# Changing a nanobody against a YbjN domain-containing protein

Target, a YbjN domain-containing protein from Myxococcota: MRDGAAAWEIRGVLDEIIRSAAQLLDAPVQKEGDSWFIDVWVFLDPHDESVEPRRQIVQLFGGESGDLLYLSSTIGPYEEGMALADMLRGMVGALHCSLHLAKGPDGAESLRVASAIETDDLDPERLSKRVREVAVFADRFEADLFGRDVDVR

Starting nanobody, numbered sequentially along its chain: QVQLVETGGGLVQAGGSLRLSCAASGNTFSRYSMGWFRQAPGKQRELVAAILVSGYTYYADSVKGRFTISRDNTKGSVYLQMNSLKPEDTAVYYCAASRRLLNSSTADYWGRGTQVTVSS

Predicted structure:
């Protein structure tokens, strides 16, 4: 008895805005189930061509009521002994995102950078900026924590 | 409370144009996403066009390129310019307002509707 037309309308508006935001980012976007995944290029030093850009995936999904669009990007698995205080200090420059510890379906925890934006305030330009912020912070922490795997003790 | 009143409907030949207007009463009009829905006899109501608080506009595929939504927050009005009208555009058109992403289940206020009839 659910109103499938209402659910379709929500996905249609979000789909259009999300795909337009990905286009502004020059980034591929794929929809899988109820989520969109934008594969963002992160340029660490645009003035140094020897530093290759990296790819960071940002997941987007809408809330059931249509009032929020959620963004999330995984940093990596949580491990006991991580310097969480240093990570929190590293979030000082984050204007619109936060650090989250989240459990997956197997109960294993992962570190994520997350954000949410009200759907009535969406447009592709604002969304693209939010996607980039989430991607940049998630990439920075991923590189700091896991990019030197051979050194990890 | 917000009241919505649609005007501008009528009979038009295929290929013609109409402009619908929706006057909103209330001092918080600018805080609402606004939109136009339509309902043909025997069919479900469908979202035709929306304009978000951000200014972003959305159109159903069936009307893209032919319809244009706009708003004037000073006058408290929303407009739907309908060009290149087709008989399948025949429906009652409803103005709606929402504090959330606009759809048939999240609209907070509805107008009474205005009939648009496109003859072939």
């Amino acid at each position: 008895m659910r109103d499938g037309a209402a659910a379709w309308e929500i996905r249609g508006v979000l789909d259009e805005i999300i795909r337009s935001a990905a286009q502004l980012l020059d980034a591929p976007v794929q929809k899988e189930g109820d989520s969109w995944f934008i594969d963002v290029w992160v340029f660490l030093d645009p003035h140094d061509e020897s530093v290759e850009p990296r790819r960071q995936i940002v997941q987007l999904f809408g809330g059931e009521s249509g009032d929020l669009l959620y963004l999330s990007s995984t940093i990596g698995p949580y491990e006991e002994g991580m310097a969480l205080a240093d990570m929190l200090r590293g979030m000082v420059g984050a204007l619109h995102c936060s650090l989250h510890l989240a459990k997956g379906p197997d109960g294993a925890e992962s570190l994520r950078v997350a954000s949410a934006i009200e759907t009535d305030d969406l447009d592709p330009e604002r969304l693209s900026k939010r996607v980039r912020e989430v991607a940049v912070f998630a990439d920075r922490f991923e590189a700091d924590l896991f990019g030197r795997d051979v050194d990890v003790r | 409370q917000v009241q919505l009143v649609e005007t501008g409907g009528g009979l038009v030949q295929a290929g013609g144009s109409l402009r619908l207007s929706c006057a909103a009463s209330g001092n918080t009009f600018s805080r609402y996403s606004m939109g136009w829905f339509r309902q043909a006899p025997g069919k479900q109501r469908e979202l035709v066009a929306a304009i978000l608080v951000s200014g972003y506009t959305y159109y159903a595929d069936s009307v893209k390129g032919r319809f244009t939504i706009s708003r004037d927050n000073t006058k408290g009005s929303v407009y739907l310019q309908m060009n290149s009208l087709k008989p399948e555009d025949t429906a009652v058109y409803y103005c709606a307002a929402s504090r959330r992403l606009l759809n048939s289940s999240t609209a907070d206020y509805w107008g009474r509707g205005t009939q648009v009839t496109v003859s072939s």

All structures and binding outcomes described here came from computation, and none was measured.

## Design 1: S105Y

In the starting nanobody, the first incumbent, CDR3 residue S105 only grazed target A6. With tyrosine there, predicted affinity stayed level, and the change was set aside. The ring brushed target R2, D3 and A6, apparently finding room but little to grip.

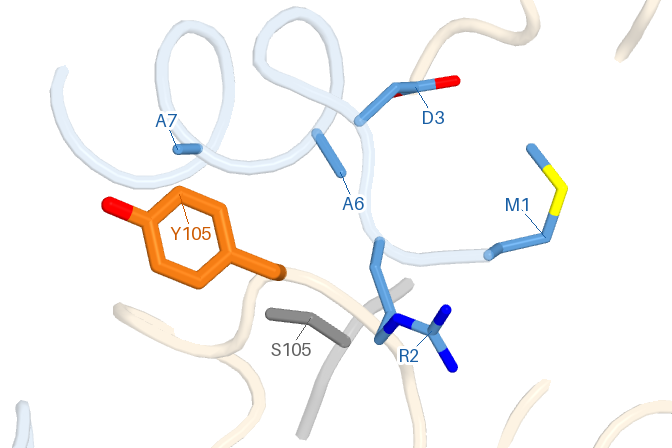
S105Y near target R2, D3 and A6, with the old side chain gray, the new one orange and target residues blue. Throughout, dashed lines are the polar contacts of just the one model drawn; the text counts only contacts that most of the models share.

## Design 2: Y56A

Y56 in CDR2 hydrogen-bonded to target E16 and packed against E16, I17, D123 and P124. Alanine diminished predicted affinity, so the incumbent stood. No reliable pose emerged, probably because a methyl group could replace neither the ring's broad surface nor its hydroxyl.

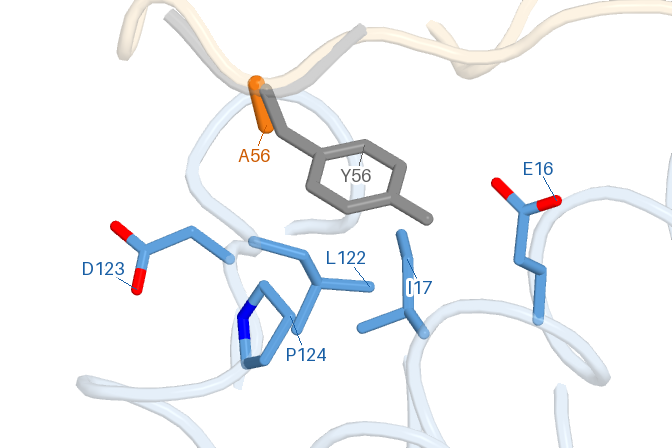
Y56A, laid onto the incumbent's pose, with target E16, I17, D123 and P124.

## Design 3: S54W

CDR2 residue S54 lay against target D121 and hydrogen-bonded to the backbones of D120 and L122. Tryptophan was predicted to lower affinity and was not kept. The complex could not be modelled with confidence. An indole may have been too bulky for such a close approach to the target's loop.

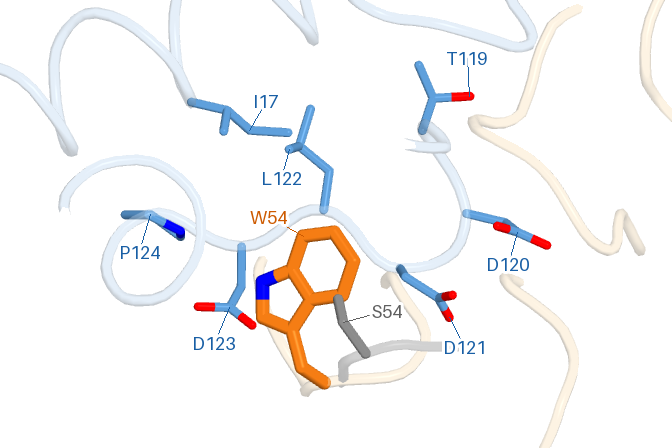
S54W beside target D120, D121 and L122.

## Design 4: Y56I + T106S

Isoleucine replaced Y56, the partner of target E16, I17 and P124, while serine replaced CDR3 residue T106, which skimmed target S65. Modelled binding deteriorated, and both changes were dropped. There was no dependable pose. Losing the tyrosine was the likelier cause, given Y56A, although the two changes were not separated.

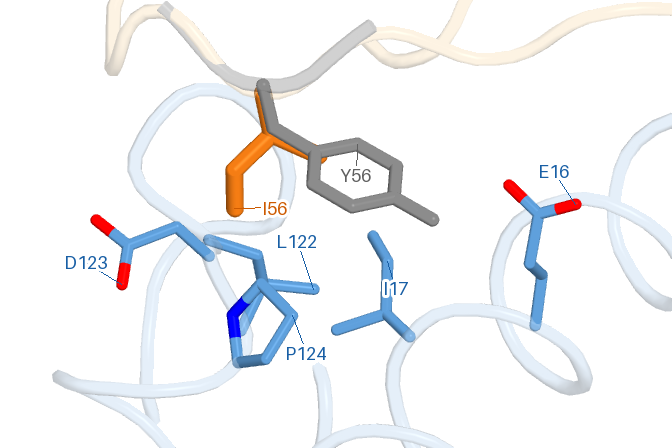
Y56I, laid onto the incumbent's pose, with target E16, I17 and P124.

## Design 5: R31L + Y56F + Y59F

R31 in CDR1 lightly touched target D120, and Y59 in CDR2 lightly touched target E16, to which Y56 was hydrogen-bonded. Predicted affinity was lower than the incumbent's, and nothing was retained. The model settled on no convincing pose. Phenylalanine lacks the hydroxyl that reached E16, a plausible but unisolated cause.

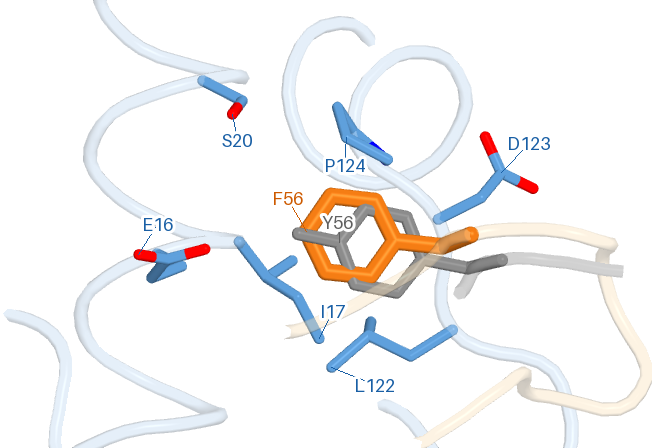
Y56F among target E16, I17, D123 and P124.

## Design 6: S33I

CDR1 residue S33 made only glancing contact with target D120. With isoleucine, predicted affinity rose sharply, and this design became the incumbent.

I33 packed against D120, and the pose shifted. Binder L52 now packed on target L122, binder L102 on target L14, and binder S54 gained a backbone hydrogen bond to target D121. Binder N103 lost its packing on target E9. The larger, branched side chain probably filled space that serine had left open, with much of the benefit arising from the reseated interface around it.

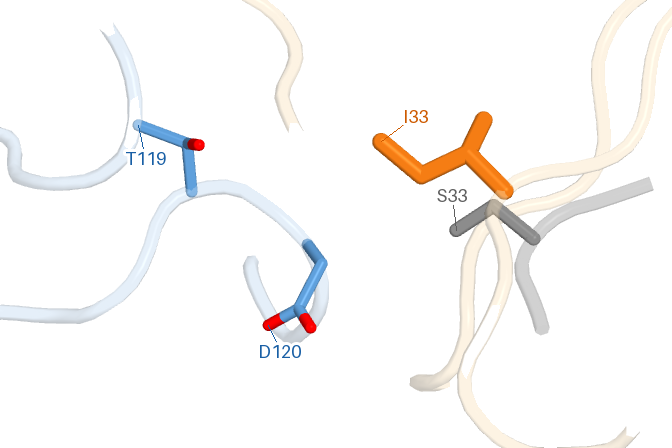
S33I next to target T119 and D120.

## Design 7: V53N + T57H + Y58W

In CDR2, V53 packed on target D120 and D121 and shared a backbone hydrogen bond with D120. T57 grazed target E16, and Y58 rested on target V13 and E16. Computed affinity diminished, leaving the incumbent in place.

W58 kept its packing and added a hydrogen bond to E16, while H57 made no stable contact. N53 held D120 but no longer packed on D121. Backbone hydrogen bonds from binder S54 to target D121 and binder L101 to target T119 also disappeared. A looser hold on this loop may have outweighed the new bond.

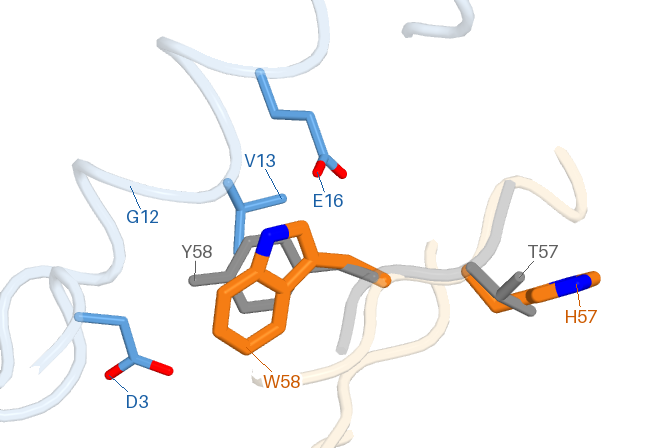
Y58W and T57H with target G12, V13 and E16.

## Design 8: R99F + S105M

In CDR3, R99 formed a salt bridge with target D120, whereas S105 had no lasting contact. The pair was predicted to lower affinity and was discarded. F99 merely brushed D120, and M105 brushed target D3. Since position 105 had earlier tolerated tyrosine, the missing charge pair was the more likely explanation.

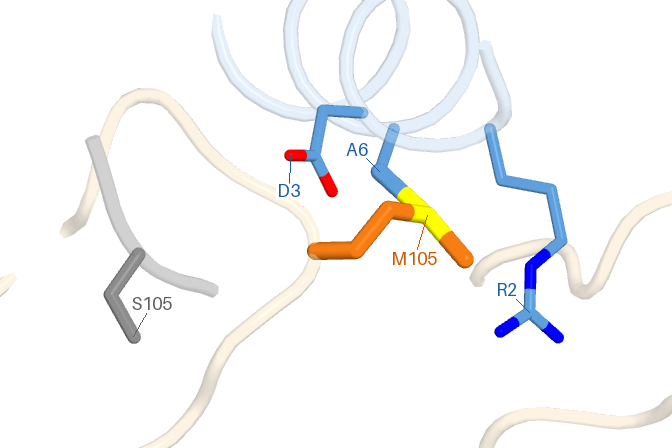
S105M near target R2, D3 and A6, with the old binder laid onto the new pose.

## Design 9: Y58M

Binder Y58 packed against V13 and E16 on a target helix. With methionine, modelled binding deteriorated severely, so tyrosine stayed. No trustworthy pose was found. A flexible chain presumably covered this surface less well than a flat ring, consistent with tryptophan having preserved the packing.

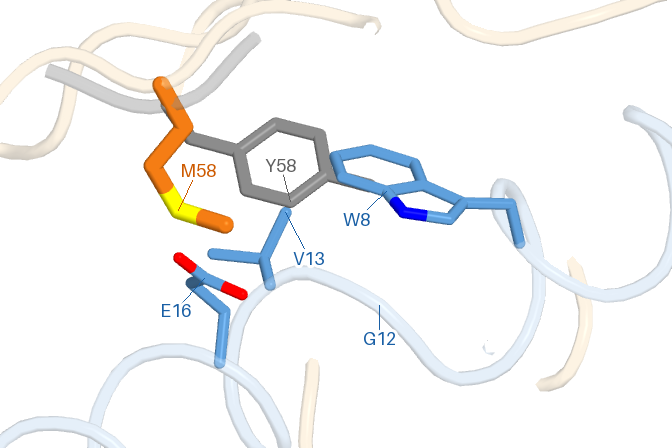
Y58M facing target G12, V13 and E16.

## Design 10: S54W + R100I

Binder S54 hydrogen-bonded to target D121 and L122. CDR3 residue R100 bonded to the backbone of target S65 and packed on G66. Predicted affinity was far lower, and the incumbent remained. The pose was unresolved. S54W had already been unfavorable alone, so little could be inferred about isoleucine at 100.

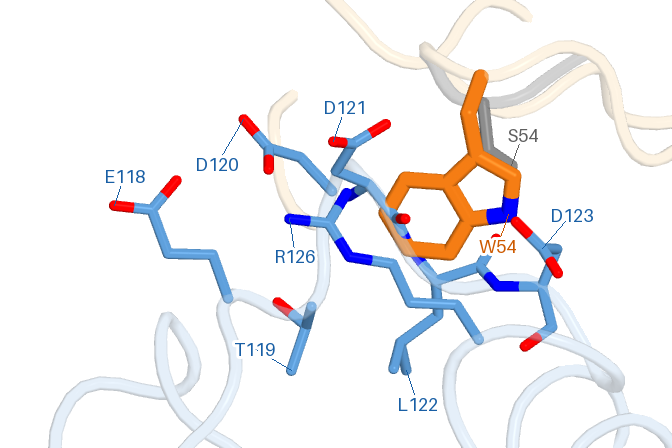
S54W, laid onto the incumbent's pose, with target D120, D121 and L122.

## Design 11: Y56F + R100A + N103Y

All three original residues made hydrogen bonds: Y56 to target E16, and R100 and N103 in CDR3 to the backbones of target S65 and E64, respectively. Predicted affinity fell, and the changes were dropped.

F56 still packed on target E16, I17 and P124, and A100 lay against target G66 and D67, but Y103 had no persistent contact. All three hydrogen bonds were gone, as was the salt bridge from binder K64 to target E16. Packing alone apparently did not make up for these polar contacts.

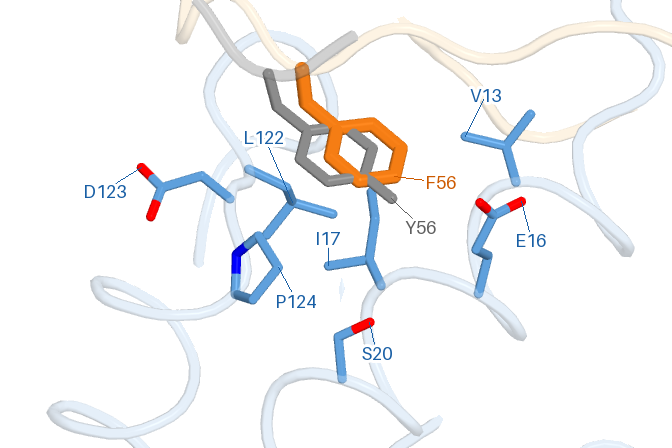
Y56F with target E16, I17 and P124.

## Design 12: R100S + S105G

Binder R100 touched target S65 and G66, while binder S105 made no consistent contact. Predicted affinity improved, and both changes entered the incumbent.

S100 hydrogen-bonded to the backbone of target G66 and, through its own backbone, to target W8. G105 also formed a backbone bond with W8, and framework residue L47 gained packing on target I10. Smaller residues may have let CDR3 settle closer, with serine retaining a hydrogen-bonding side chain that alanine and isoleucine lacked. Neither change was tested alone.

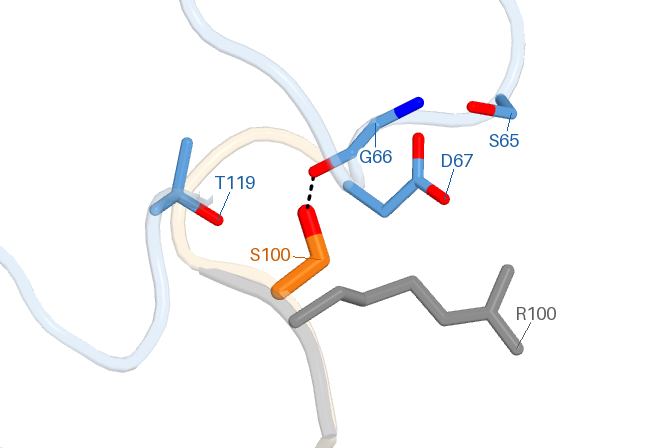
R100S beside target S65, G66, D67 and T119.

## Design 13: A107F

CDR3 residue A107 packed against target W8. Phenylalanine was predicted to preserve affinity and was not adopted. F107 packed on target I10 instead, while binder L47 lost I10, and binder A96 and S100 lost their packing and backbone bond, respectively, with W8. The gain and losses seemed to cancel.

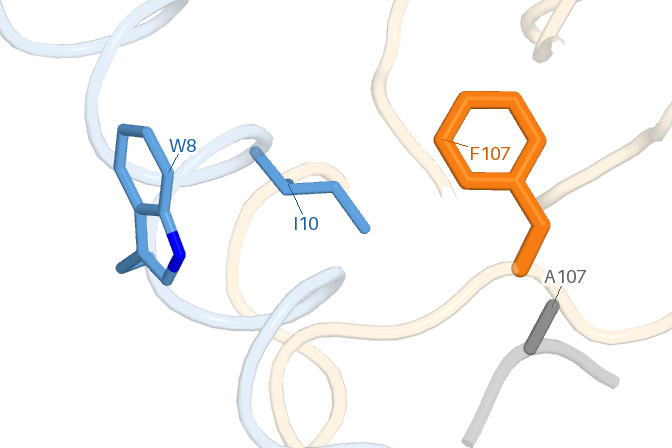
A107F with target W8 and I10.

## Design 14: G105V

Binder G105 shared a backbone hydrogen bond with target W8. With valine, modelled binding persisted essentially unchanged, and the incumbent kept glycine. V105 lost the bond and only skimmed target D3 and A7, suggesting that neither glycine nor that bond was essential.

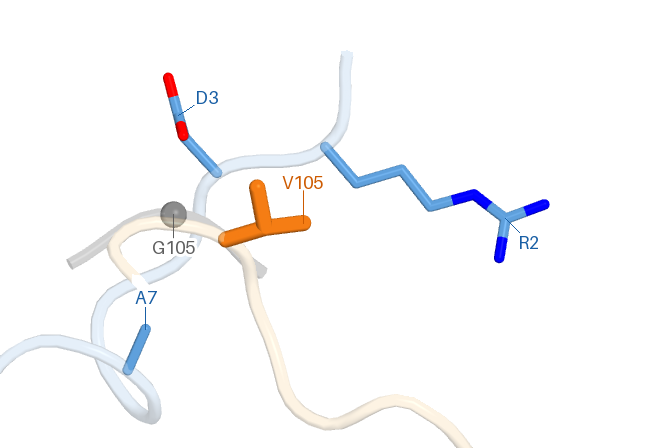
G105V near target R2, D3 and A7.

## Design 15: S98L + N103T + T106N

In CDR3, S98 packed on target W8, N103 grazed W8, and T106 grazed target R2 and W8. Predicted affinity was higher, and all three changes were carried forward.

L98 and T103 both packed on target I10, and T103 added a backbone hydrogen bond to target R11. N106 only brushed target G4 and A7. In the binder's framework, F37 moved from target W8 to A7, and L47 gained packing and a backbone bond with target E9. Binder A96 and S100 also gave up their W8 contacts. Enclosing the nonpolar I10 with leucine and threonine's methyl group plausibly helped, though no single change could be credited.

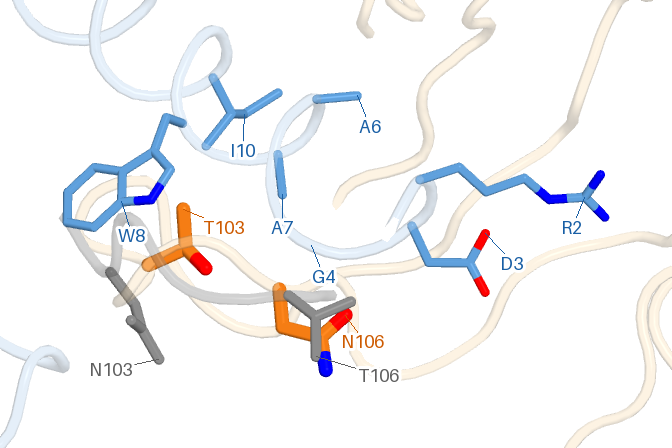
N103T and T106N with target G4, A7, W8 and I10.

## Design 16: Y56R + L102F + S104N

Binder Y56 still engaged target E16, I17, D123 and P124. CDR3 residue L102 nestled among target L14, G62, G66, L68 and T119, with a backbone bond to R11, while binder S104 grazed target W8 and R11. Predicted affinity fell steeply, and the incumbent stood.

No credible pose remained. Arginine might have paired with E16 but lacked tyrosine's ring, and phenylalanine may have crowded the leucine's pocket. Their effects could not be separated from each other or from S104N.

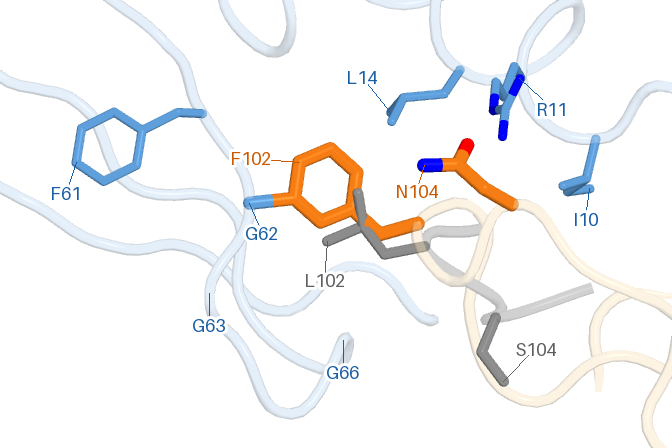
L102F and S104N with target R11, L14, G62 and G66.

## Design 17: S54Y

Binder S54 packed on target D121, bonded to it through its backbone, and hydrogen-bonded to the backbone of target L122. Tyrosine greatly diminished predicted affinity and was not kept.

Y54 still packed on D121 but made neither hydrogen bond. Binder L101 gained target I10, while binder V53, F37 and R45 lost packing on target D121, A7 and A6, respectively. Together with S54W, this suggested that the site needed a small residue, and that a hydroxyl on a long ring could not substitute for serine's.

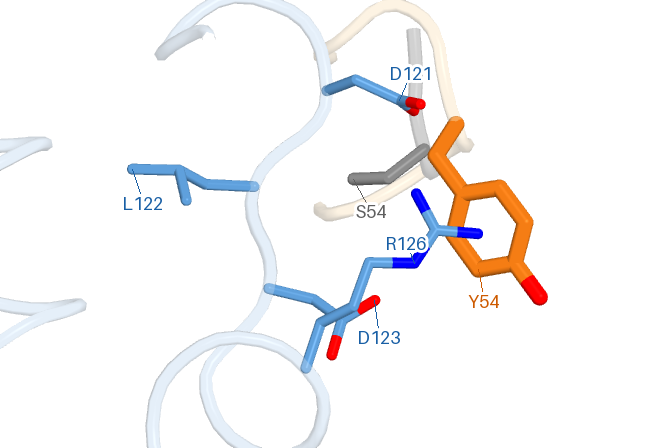
S54Y against target D121, L122 and D123.

## Design 18: L52D + G105A

CDR2 residue L52 packed against target L122, and binder G105 lightly touched target D3, G4, A5, A7 and W8. The pair was predicted to lower affinity markedly and was discarded. No pose could be assigned confidently. Because position 105 had earlier accepted valine, aspartate was the likelier cause: it would replace a leucine contact with a negative charge near an already acidic loop.

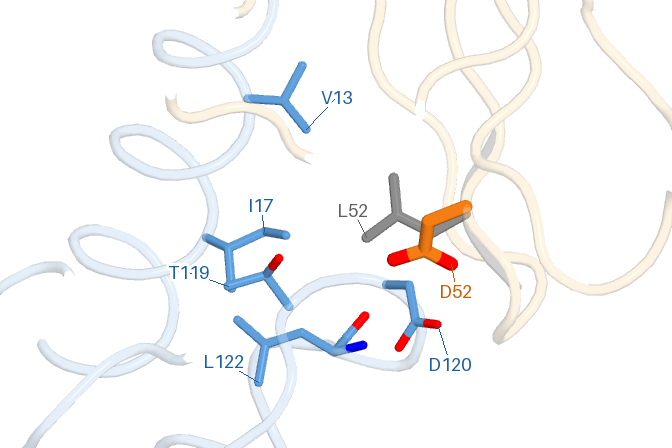
L52D, laid onto the incumbent's pose, with target V13, I17, D120 and L122.

## The resulting nanobody

Design 15 was the best overall, carrying S33I + S98L + R100S + N103T + S105G + T106N. Its interface was modelled with confidence, and its predicted affinity was far above that of the start.

Final sequence: QVQLVETGGGLVQAGGSLRLSCAASGNTFSRYIMGWFRQAPGKQRELVAAILVSGYTYYADSVKGRFTISRDNTKGSVYLQMNSLKPEDTAVYYCAALRSLLTSGNADYWGRGTQVTVSS

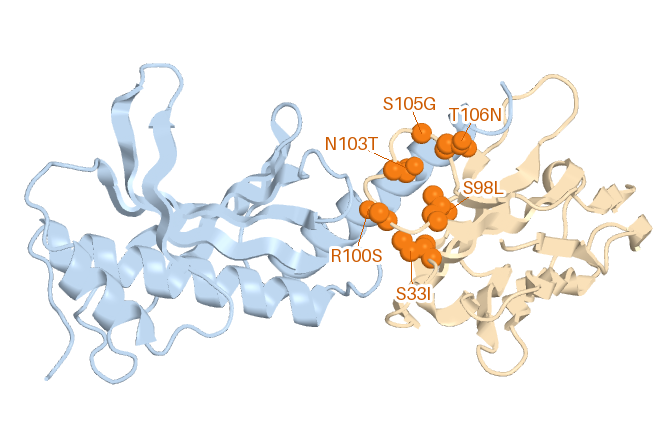
The final complex, with the target pale blue, the binder pale orange and side chains that differ from the start as orange spheres.

## What the predictions favored for this target

Along the target's T119 to D123 loop, the predictions favored close packing and backbone hydrogen bonds. Binder I33 against target D120 gave the one large gain traceable to a single change. Beside it lay nonpolar L52 and V53 and the small, polar S54. Aromatic residues at 54 were disfavored, as were designs that put aspartate at 52 or removed the positive charge at 99.

Around target V13, E16 and I17, the predictions favored tyrosines at binder positions 56 and 58, with Y56 and K64 supplying polar partners for E16. Every design that replaced either tyrosine fared worse, although only Y56A and Y58M were tested alone.

In CDR3, the favored arrangement placed a small hydrogen-bonding residue at 100, leucines at 101 and 102 against target L14 and T119, and L98 and T103 around target I10, supported by framework L47. These preferences rested on modelled contacts and grouped changes. Extra bulk at 105 or 107 brought no predicted benefit. Overall, the predictions favored filling gaps with moderately sized nonpolar side chains while preserving the bonds to target E16 and the acidic loop.